Tuning a minibinder against prefoldin subunit 6

The target was prefoldin subunit 6 from Clupeocephala, or possibly one domain of it: MAESIQKKLKAELEKYTQIQKDVSMSVSARQKLETQAAENNIVKEELDLLDSSNTVFKLIGPVLVKQDLDEAKATVAKRLEYINGEIQRYETLLKDLEKKSEHQREVLTSLQQDFQKAQGLIAGKMVLLFSQVQLQELSRQSHSRSEEATLATGEGPGNCAEQRTEDNHENTLPMSVT

The starting design was a 63-residue minibinder: MSSSSPRVLLIADPDASREELREAIRQILAYLEEQGQTGVYRIDVIQEDPDGARVRNRFLVAQ

A model of the two together, with the target as the first chain:
Amino acid sequence: MAESIQKKLKAELEKYTQIQKDVSMSVSARQKLETQAAENNIVKEELDLLDSSNTVFKLIGPVLVKQDLDEAKATVAKRLEYINGEIQRYETLLKDLEKKSEHQREVLTSLQQDFQKAQGLIAGKMVLLFSQVQLQELSRQSHSRSEEATLATGEGPGNCAEQRTEDNHENTLPMSVT
Amino acid sequence: MSSSSPRVLLIADPDASREELREAIRQILAYLEEQGQTGVYRIDVIQEDPDGARVRNRFLVAQ
């Protein structure tokens, strides 16, 4: 019973870890695309100020190339279309990954509760410590890239300073896993 | 006065050096002279600097 639940818990934790890796990759990819969009928007704004009496050059390494204005505008517009489409695709993917992450946390919490019930027949104090470690690790993983808002308060959920001793935050009911 | 009002836009990679930009401007001016164009030019340069801010320079050149 407890061995079966522990095996399932490991499998579901691996799924959660993969979701967090996919989130990290997608955020990084979106940020690169956002930088590219900003650079191309700068070029587009300058090209939009020009008319047919003006000349555009591009410096590629040491080589200077004269650019046709209409072709330069079309090239930048096409690149921006592609980049913005990819940004939207990653935003949609991240939204879906967030939903999967939330579901997976619920699954892991439920399995940890089932593990505690199975361990209650043995009455071991070490099971509680194990559960606390597991919950702390899951909380840390879900926090890693999505946001750092907690840093703004110093006393946020991860606060350790206290006034106190440590009182509390990551504290909540961690189920344990080594 | 001539009615040509030439503007030139130079687009360079973020890591282009100052000497590369100056040489590019010299080549642009040589090109315009070869085309027989005269007058006051406005040369705008776009390059991203190390701090992420755009660097925009403007030159007025008579030929």
């Amino acid at each position: 019973m407890a061995e079966s639940i522990q095996k399932k818990l490991k499998a579901e934790l691996e799924k959660y870890t993969q979701i967090q890796k996919d989130v990290s990759m997608s955020v990084s990819a979106r940020q690169k695309l956002e930088t590219q969009a900003a650079e191309n928007n700068i070029v587009k704004e300058e090209l939009d100020l020009l008319d047919s009496s003006n000349t555009v050059f591009k410096l590629i390494g040491p080589v200077l190339v004269k650019q046709d204005l209409d072709e330069a505008k079309a090239t930048v517009a096409k690149r921006l279309e592609y980049i913005n489409g990819e940004i939207q695709r990653y935003e949609t993917l991240l939204k879906d990954l967030e939903k999967k992450s939330e579901h997976q946390r619920e699954v892991l919490t439920s399995l940890q509760q089932d593990f505690q019930k199975a361990q209650g027949l043995i009455a071991g104090k070490m099971v509680l410590l194990f559960s606390q470690v597991q919950l702390q690790e899951l909380s840390r993983q879900s926090h890693s890239r999505s946001e750092e808002a907690t840093l703004a308060t110093g006393e946020g959920p991860g606060n350790c300073a206290e006034q106190r001793t440590e009182d509390n935050h990551e504290n909540t009911l961690p189920m344990s896993v080594t | 006065m001539s009615s040509s009002s030439p503007r030139v836009l130079l687009i360079a990679d973020p890591d282009a050096s100052r000497e590369e930009l100056r040489e590019a401007i010299r080549q642009i001016l040589a090109y315009l002279e070869e085309q027989g164009q005269t007058g006051v030019y406005r040369i705008d340069v776009i390059q991203e600097d190390p701090d992420g801010a755009r660097v925009r320079n403007r030159f007025l050149v008579a030929q």

The site combined a pair of target strands with a neighbouring helix. The binder's first strand made backbone hydrogen bonds to the target's Thr55, Phe57 and Leu59, while its helix lay against the target's Phe57, Leu59, Leu64 and Lys66. Its other strands faced the target helix bearing Glu39, Ile42 and Glu46.

Every structure and every effect on binding described here was predicted by computation, not measured. Each trial swapped binder residues in the reference, meaning the best design so far.

The first trial was Leu10→Phe, in the binder's first strand, where the leucine rested against the target's Phe57. Computed binding went down, and the variant could not be placed on the target with confidence. Phenylalanine is hydrophobic too, but its broad, rigid ring may not have fitted the space the leucine filled.

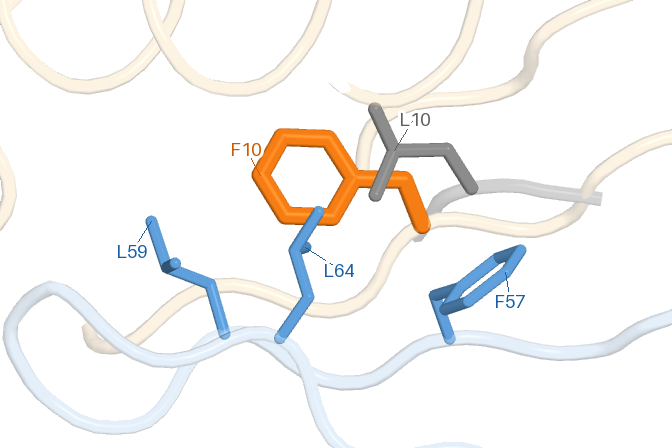
Leu10→Phe beside the target's Phe57, Leu59 and Leu64, with the old side chain gray, the new one orange and target residues blue. Throughout, dashed lines are the polar contacts of just the one model drawn; the description keeps to bonds found in a majority of the models.

Val8→Asp altered another residue of that strand that touched the target's Phe57. Computed binding stayed about level, and the reference was kept. The aspartate lay against the target's Thr55 and hydrogen-bonded to its backbone, while the binder's Arg7 lost its backbone bond to that threonine. New polar contacts, here and elsewhere, may have offset the losses.

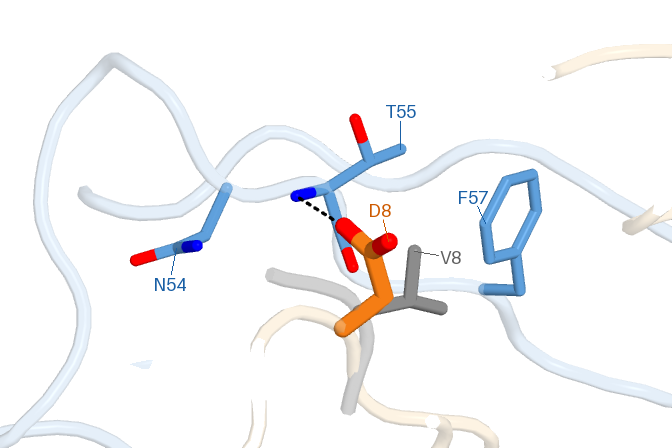
Val8→Asp with the target's Asn54, Thr55 and Phe57.

Ala53→Phe lay in the binder's third strand, where the alanine had no lasting contact with the target. Computed binding rose sharply, and this variant became the reference. The phenylalanine nestled against the target's Asn40, Val43, Thr75, Val76 and Arg79, and hydrogen bonds involving the backbone formed with Asn40. The ring probably buried a patch between target helices that a methyl group could not cover.

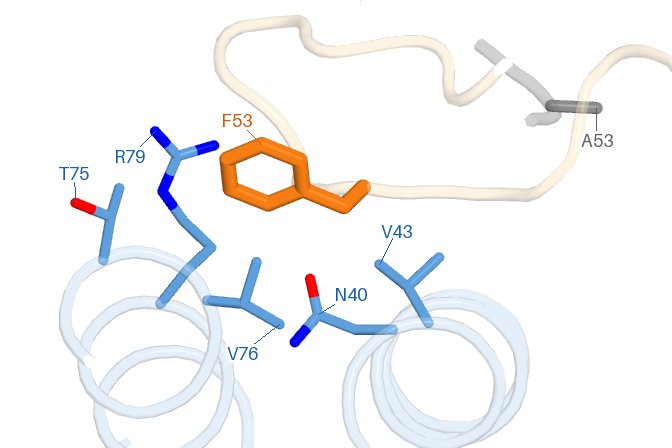
Ala53→Phe, with the old binder laid onto the new pose, among the target's Asn40, Val43, Thr75, Val76 and Arg79.

Phe53→Ser then exchanged that ring, with its contacts on the target helices, for a small polar side chain. Computed binding fell steeply. The serine only grazed the target's Gln36 and Glu39, and the bonds to Asn40 were gone. Like alanine, it seemed too small to anchor this end of the binder.

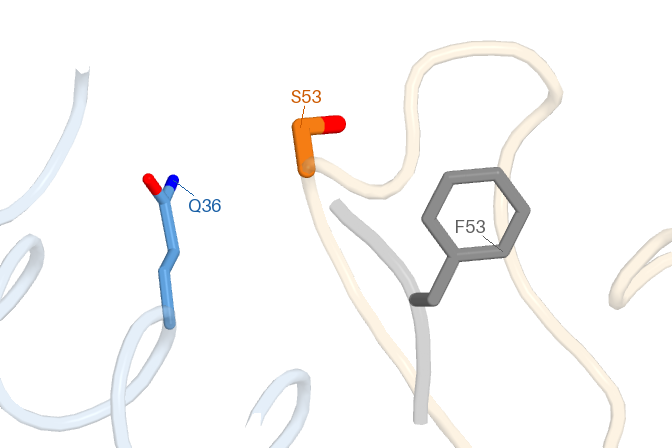
Phe53→Ser near the target's Gln36, with the old binder laid onto the new pose.

Ser3→Thr sat in the binder's N-terminal loop, where the serine brushed the target's Ser53. Computed binding hardly moved, so the swap was not adopted. The threonine made no consistent contact, suggesting that this position contributed little.

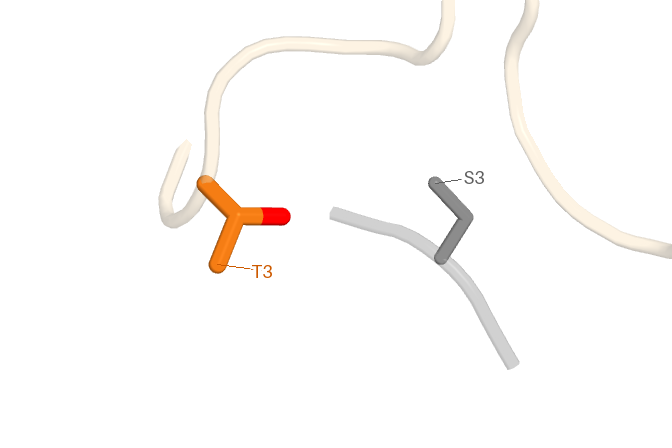
Ser3→Thr, with the old binder laid onto the new pose and no target residue near enough to draw.

Arg58→His replaced a third-strand arginine that formed a salt bridge with the target's Glu46. Computed binding went down a long way. The histidine found no steady partner, the pose shifted, and the binder's Tyr31 lost its hydrogen bond to the target's Lys66. Shorter than arginine and mostly uncharged, histidine was probably a poor match for the glutamate.

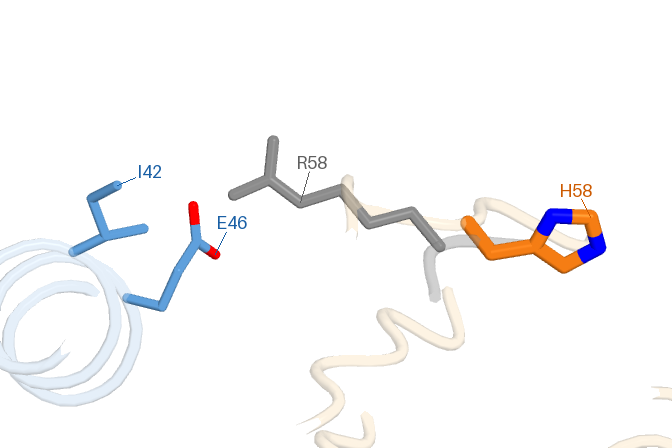
Arg58→His with the target's Ile42 and Glu46.

In Arg54→Tyr, also on the third strand, the old side chain lay along the target's Glu39. The result was a large drop in computed binding. The tyrosine merely skimmed the target's Glu39, Asn40 and Val43, and the binder's adjacent Phe53 lost its backbone pairing with Asn40. A flexible, positive side chain likely suited this acidic spot better and helped seat its neighbour.

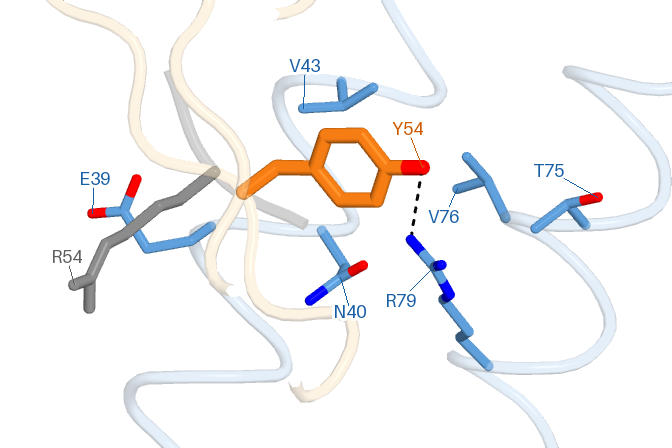
Arg54→Tyr with the target's Glu39, Asn40, Val43, Thr75, Val76 and Arg79.

Val8→Pro returned to the first-strand valine beside the target's Phe57. Computed binding dropped heavily, and no reliable pose emerged. Since aspartate had been tolerated here, losing the valine's contact was an unlikely cause. Proline lacks an amide hydrogen and restricts the backbone, so it may have distorted the strand that paired with the target.

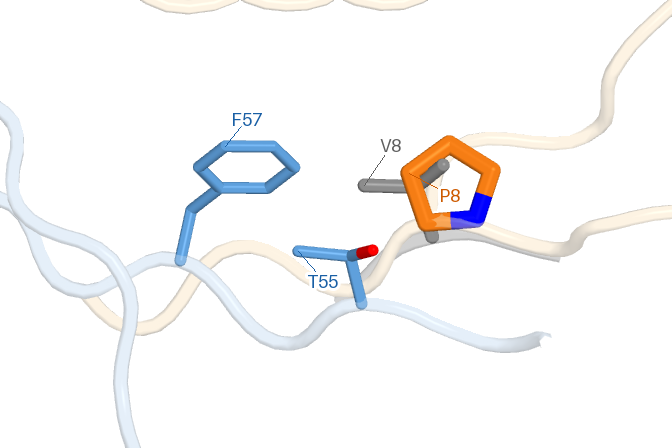
Val8→Pro with the target's Thr55 and Phe57.

Leu9→Ala shortened the next residue, which touched the target's Leu47, Leu50 and Val56 and bonded through its backbone to Thr55 and Phe57. Computed binding went up, and the swap was carried into a new reference. The alanine kept the backbone bonds and the Val56 contact but no longer reached the target's leucines. The contacts alone did not explain the gain, though a smaller side chain may have eased crowding.

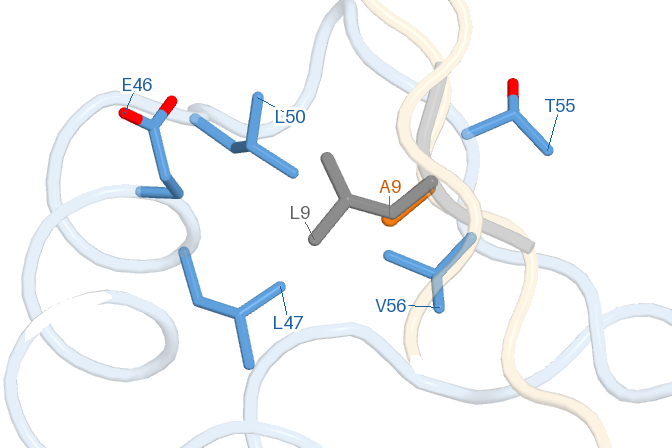
Leu9→Ala with the target's Glu46, Leu47, Leu50, Thr55 and Val56.

Arg42→Pro + Ile46→Leu changed the binder's second strand, where the arginine formed a salt bridge with the target's Glu46 and the isoleucine touched the target's Val43. Computed binding declined sharply. The proline had no stable target contact, whereas the leucine kept Val43 and also reached Leu47. The lost salt bridge and a proline within a strand were plausible causes, but neither swap was tested alone.

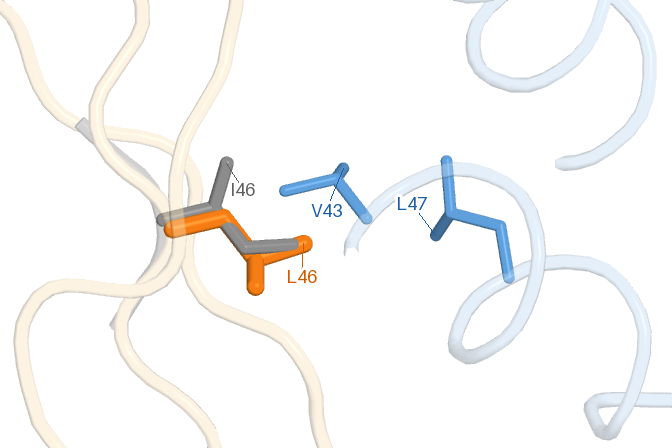
Ile46→Leu with the target's Val43 and Leu47.

Pro50→Glu + Val55→Pro combined a loop swap with one in the third strand. The old proline made a backbone hydrogen bond to the target's Arg79, and the valine lightly touched the target's Ile42 and Val43. Computed binding rose, and both swaps joined the reference. Glu50 kept the bond to Arg79, Pro55 settled against Ile42, and the binder's Arg54 gained a salt bridge with the target's Glu39. The pair may have reshaped this stretch favorably, though the credit could not be divided.

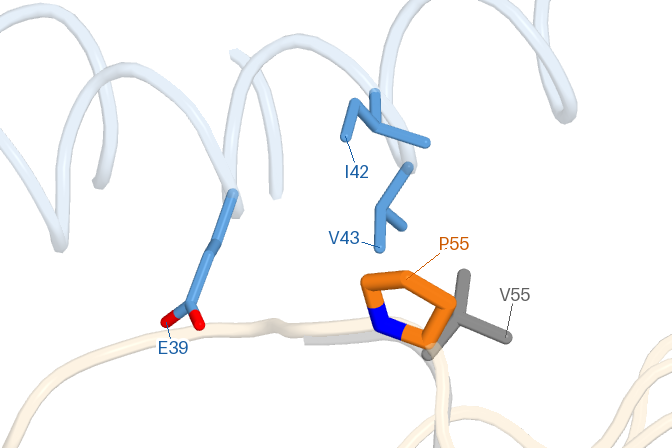
Val55→Pro with the target's Glu39, Ile42 and Val43.

Gln35→His was on the binder's helix, where the glutamine had no regular contact with the target. Computed binding was essentially unchanged, and the reference stood. The histidine also stayed clear, so the position appeared to lie outside the interface.

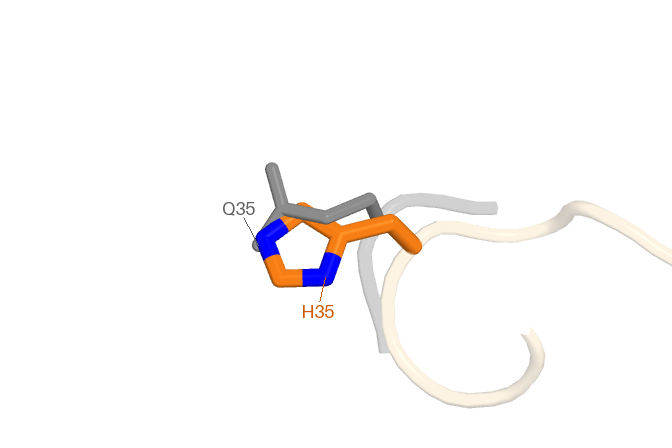
Gln35→His, with no target residue close enough to draw.

Leu10→Glu put a charge in place of the first-strand leucine lying on the target's Phe57. Computed binding plunged, leaving no trustworthy pose. Burying a carboxylate among hydrophobic groups is costly, and together with the phenylalanine trial this suggested that the position needed both leucine's nonpolar character and its shape.

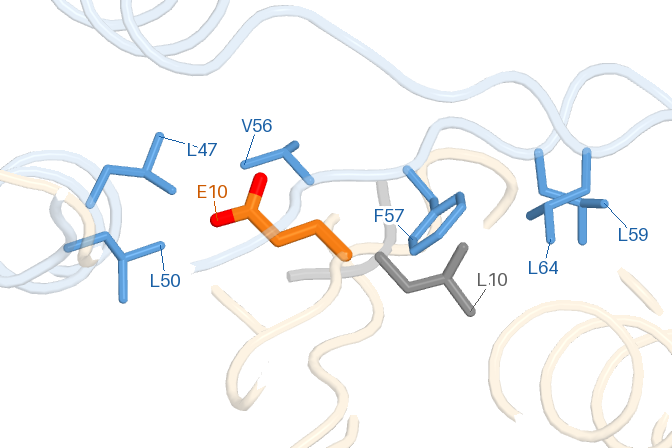
Leu10→Glu, with the variant laid onto the earlier design's pose, near the target's Leu47, Leu50, Val56, Phe57, Leu59 and Leu64.

Pro55→Arg replaced the third-strand proline that rested on the target's Ile42. Computed binding went down. The arginine formed a salt bridge with the target's Glu46, but the Ile42 contact disappeared and the binder's Arg7 lost its own bridge to Glu46. The swap seemed to trade away nonpolar contact only to compete for an acid that already had partners.

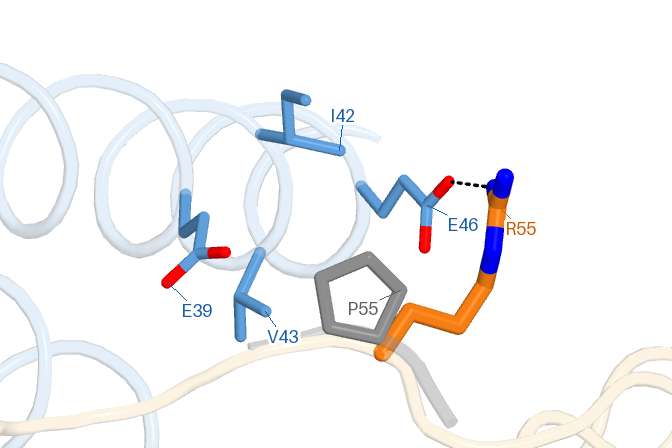
Pro55→Arg with the target's Glu39, Ile42, Val43 and Glu46.

Glu20→Arg reversed a charge on the binder's helix, where the glutamate just reached the target's Leu59. Computed binding held steady, and the reference remained. The arginine lay more fully against Leu59, but this peripheral contact apparently added little.

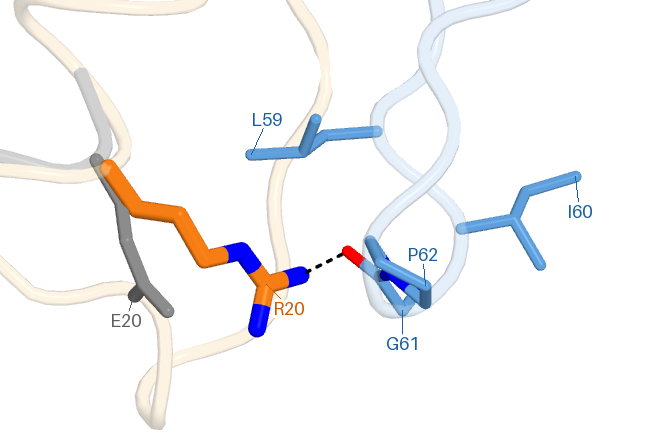
Glu20→Arg with the target's Leu59, Ile60, Gly61 and Pro62.

The best design overall carried Leu9→Ala + Pro50→Glu + Ala53→Phe + Val55→Pro. Its computed binding was far above that of the start, and its interface was predicted with confidence.

Its sequence was: MSSSSPRVALIADPDASREELREAIRQILAYLEEQGQTGVYRIDVIQEDEDGFRPRNRFLVAQ

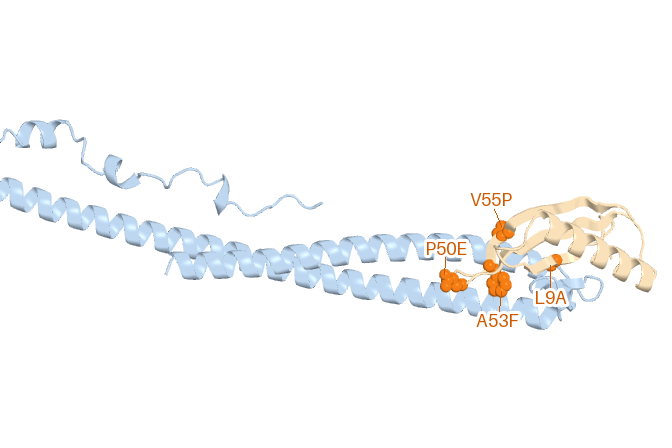
The final complex, with the target pale blue, the binder pale orange and side chains that differ from the start shown as orange spheres.

For this target, the predictions favored an undistorted binder strand, with positions 9 and 11 pairing along the target's Thr55, Phe57 and Leu59. Alanine was preferred to leucine at position 9. The target's Phe57 was covered by the binder's Val8, Leu10, Ile28 and Tyr31, and leucine was the best residue tried at position 10. The clearest gain came from a large aromatic ring at position 53, set against the target's Asn40, Val43, Thr75, Val76 and Arg79.

Along the target's acidic helix, the predictions favored arginine at binder position 54, facing Glu39, and arginines near Glu46. Binder Arg7 and Arg42 bridged to Glu46 in the final model, and Arg58 had done so earlier. Proline at position 55, against the target's Ile42, was favored in combination with glutamate at 50. The choices to avoid were proline at binder position 8, phenylalanine or glutamate at 10, small side chains at 53, tyrosine at 54, arginine at 55, histidine at 58, and proline at 42 combined with leucine at 46.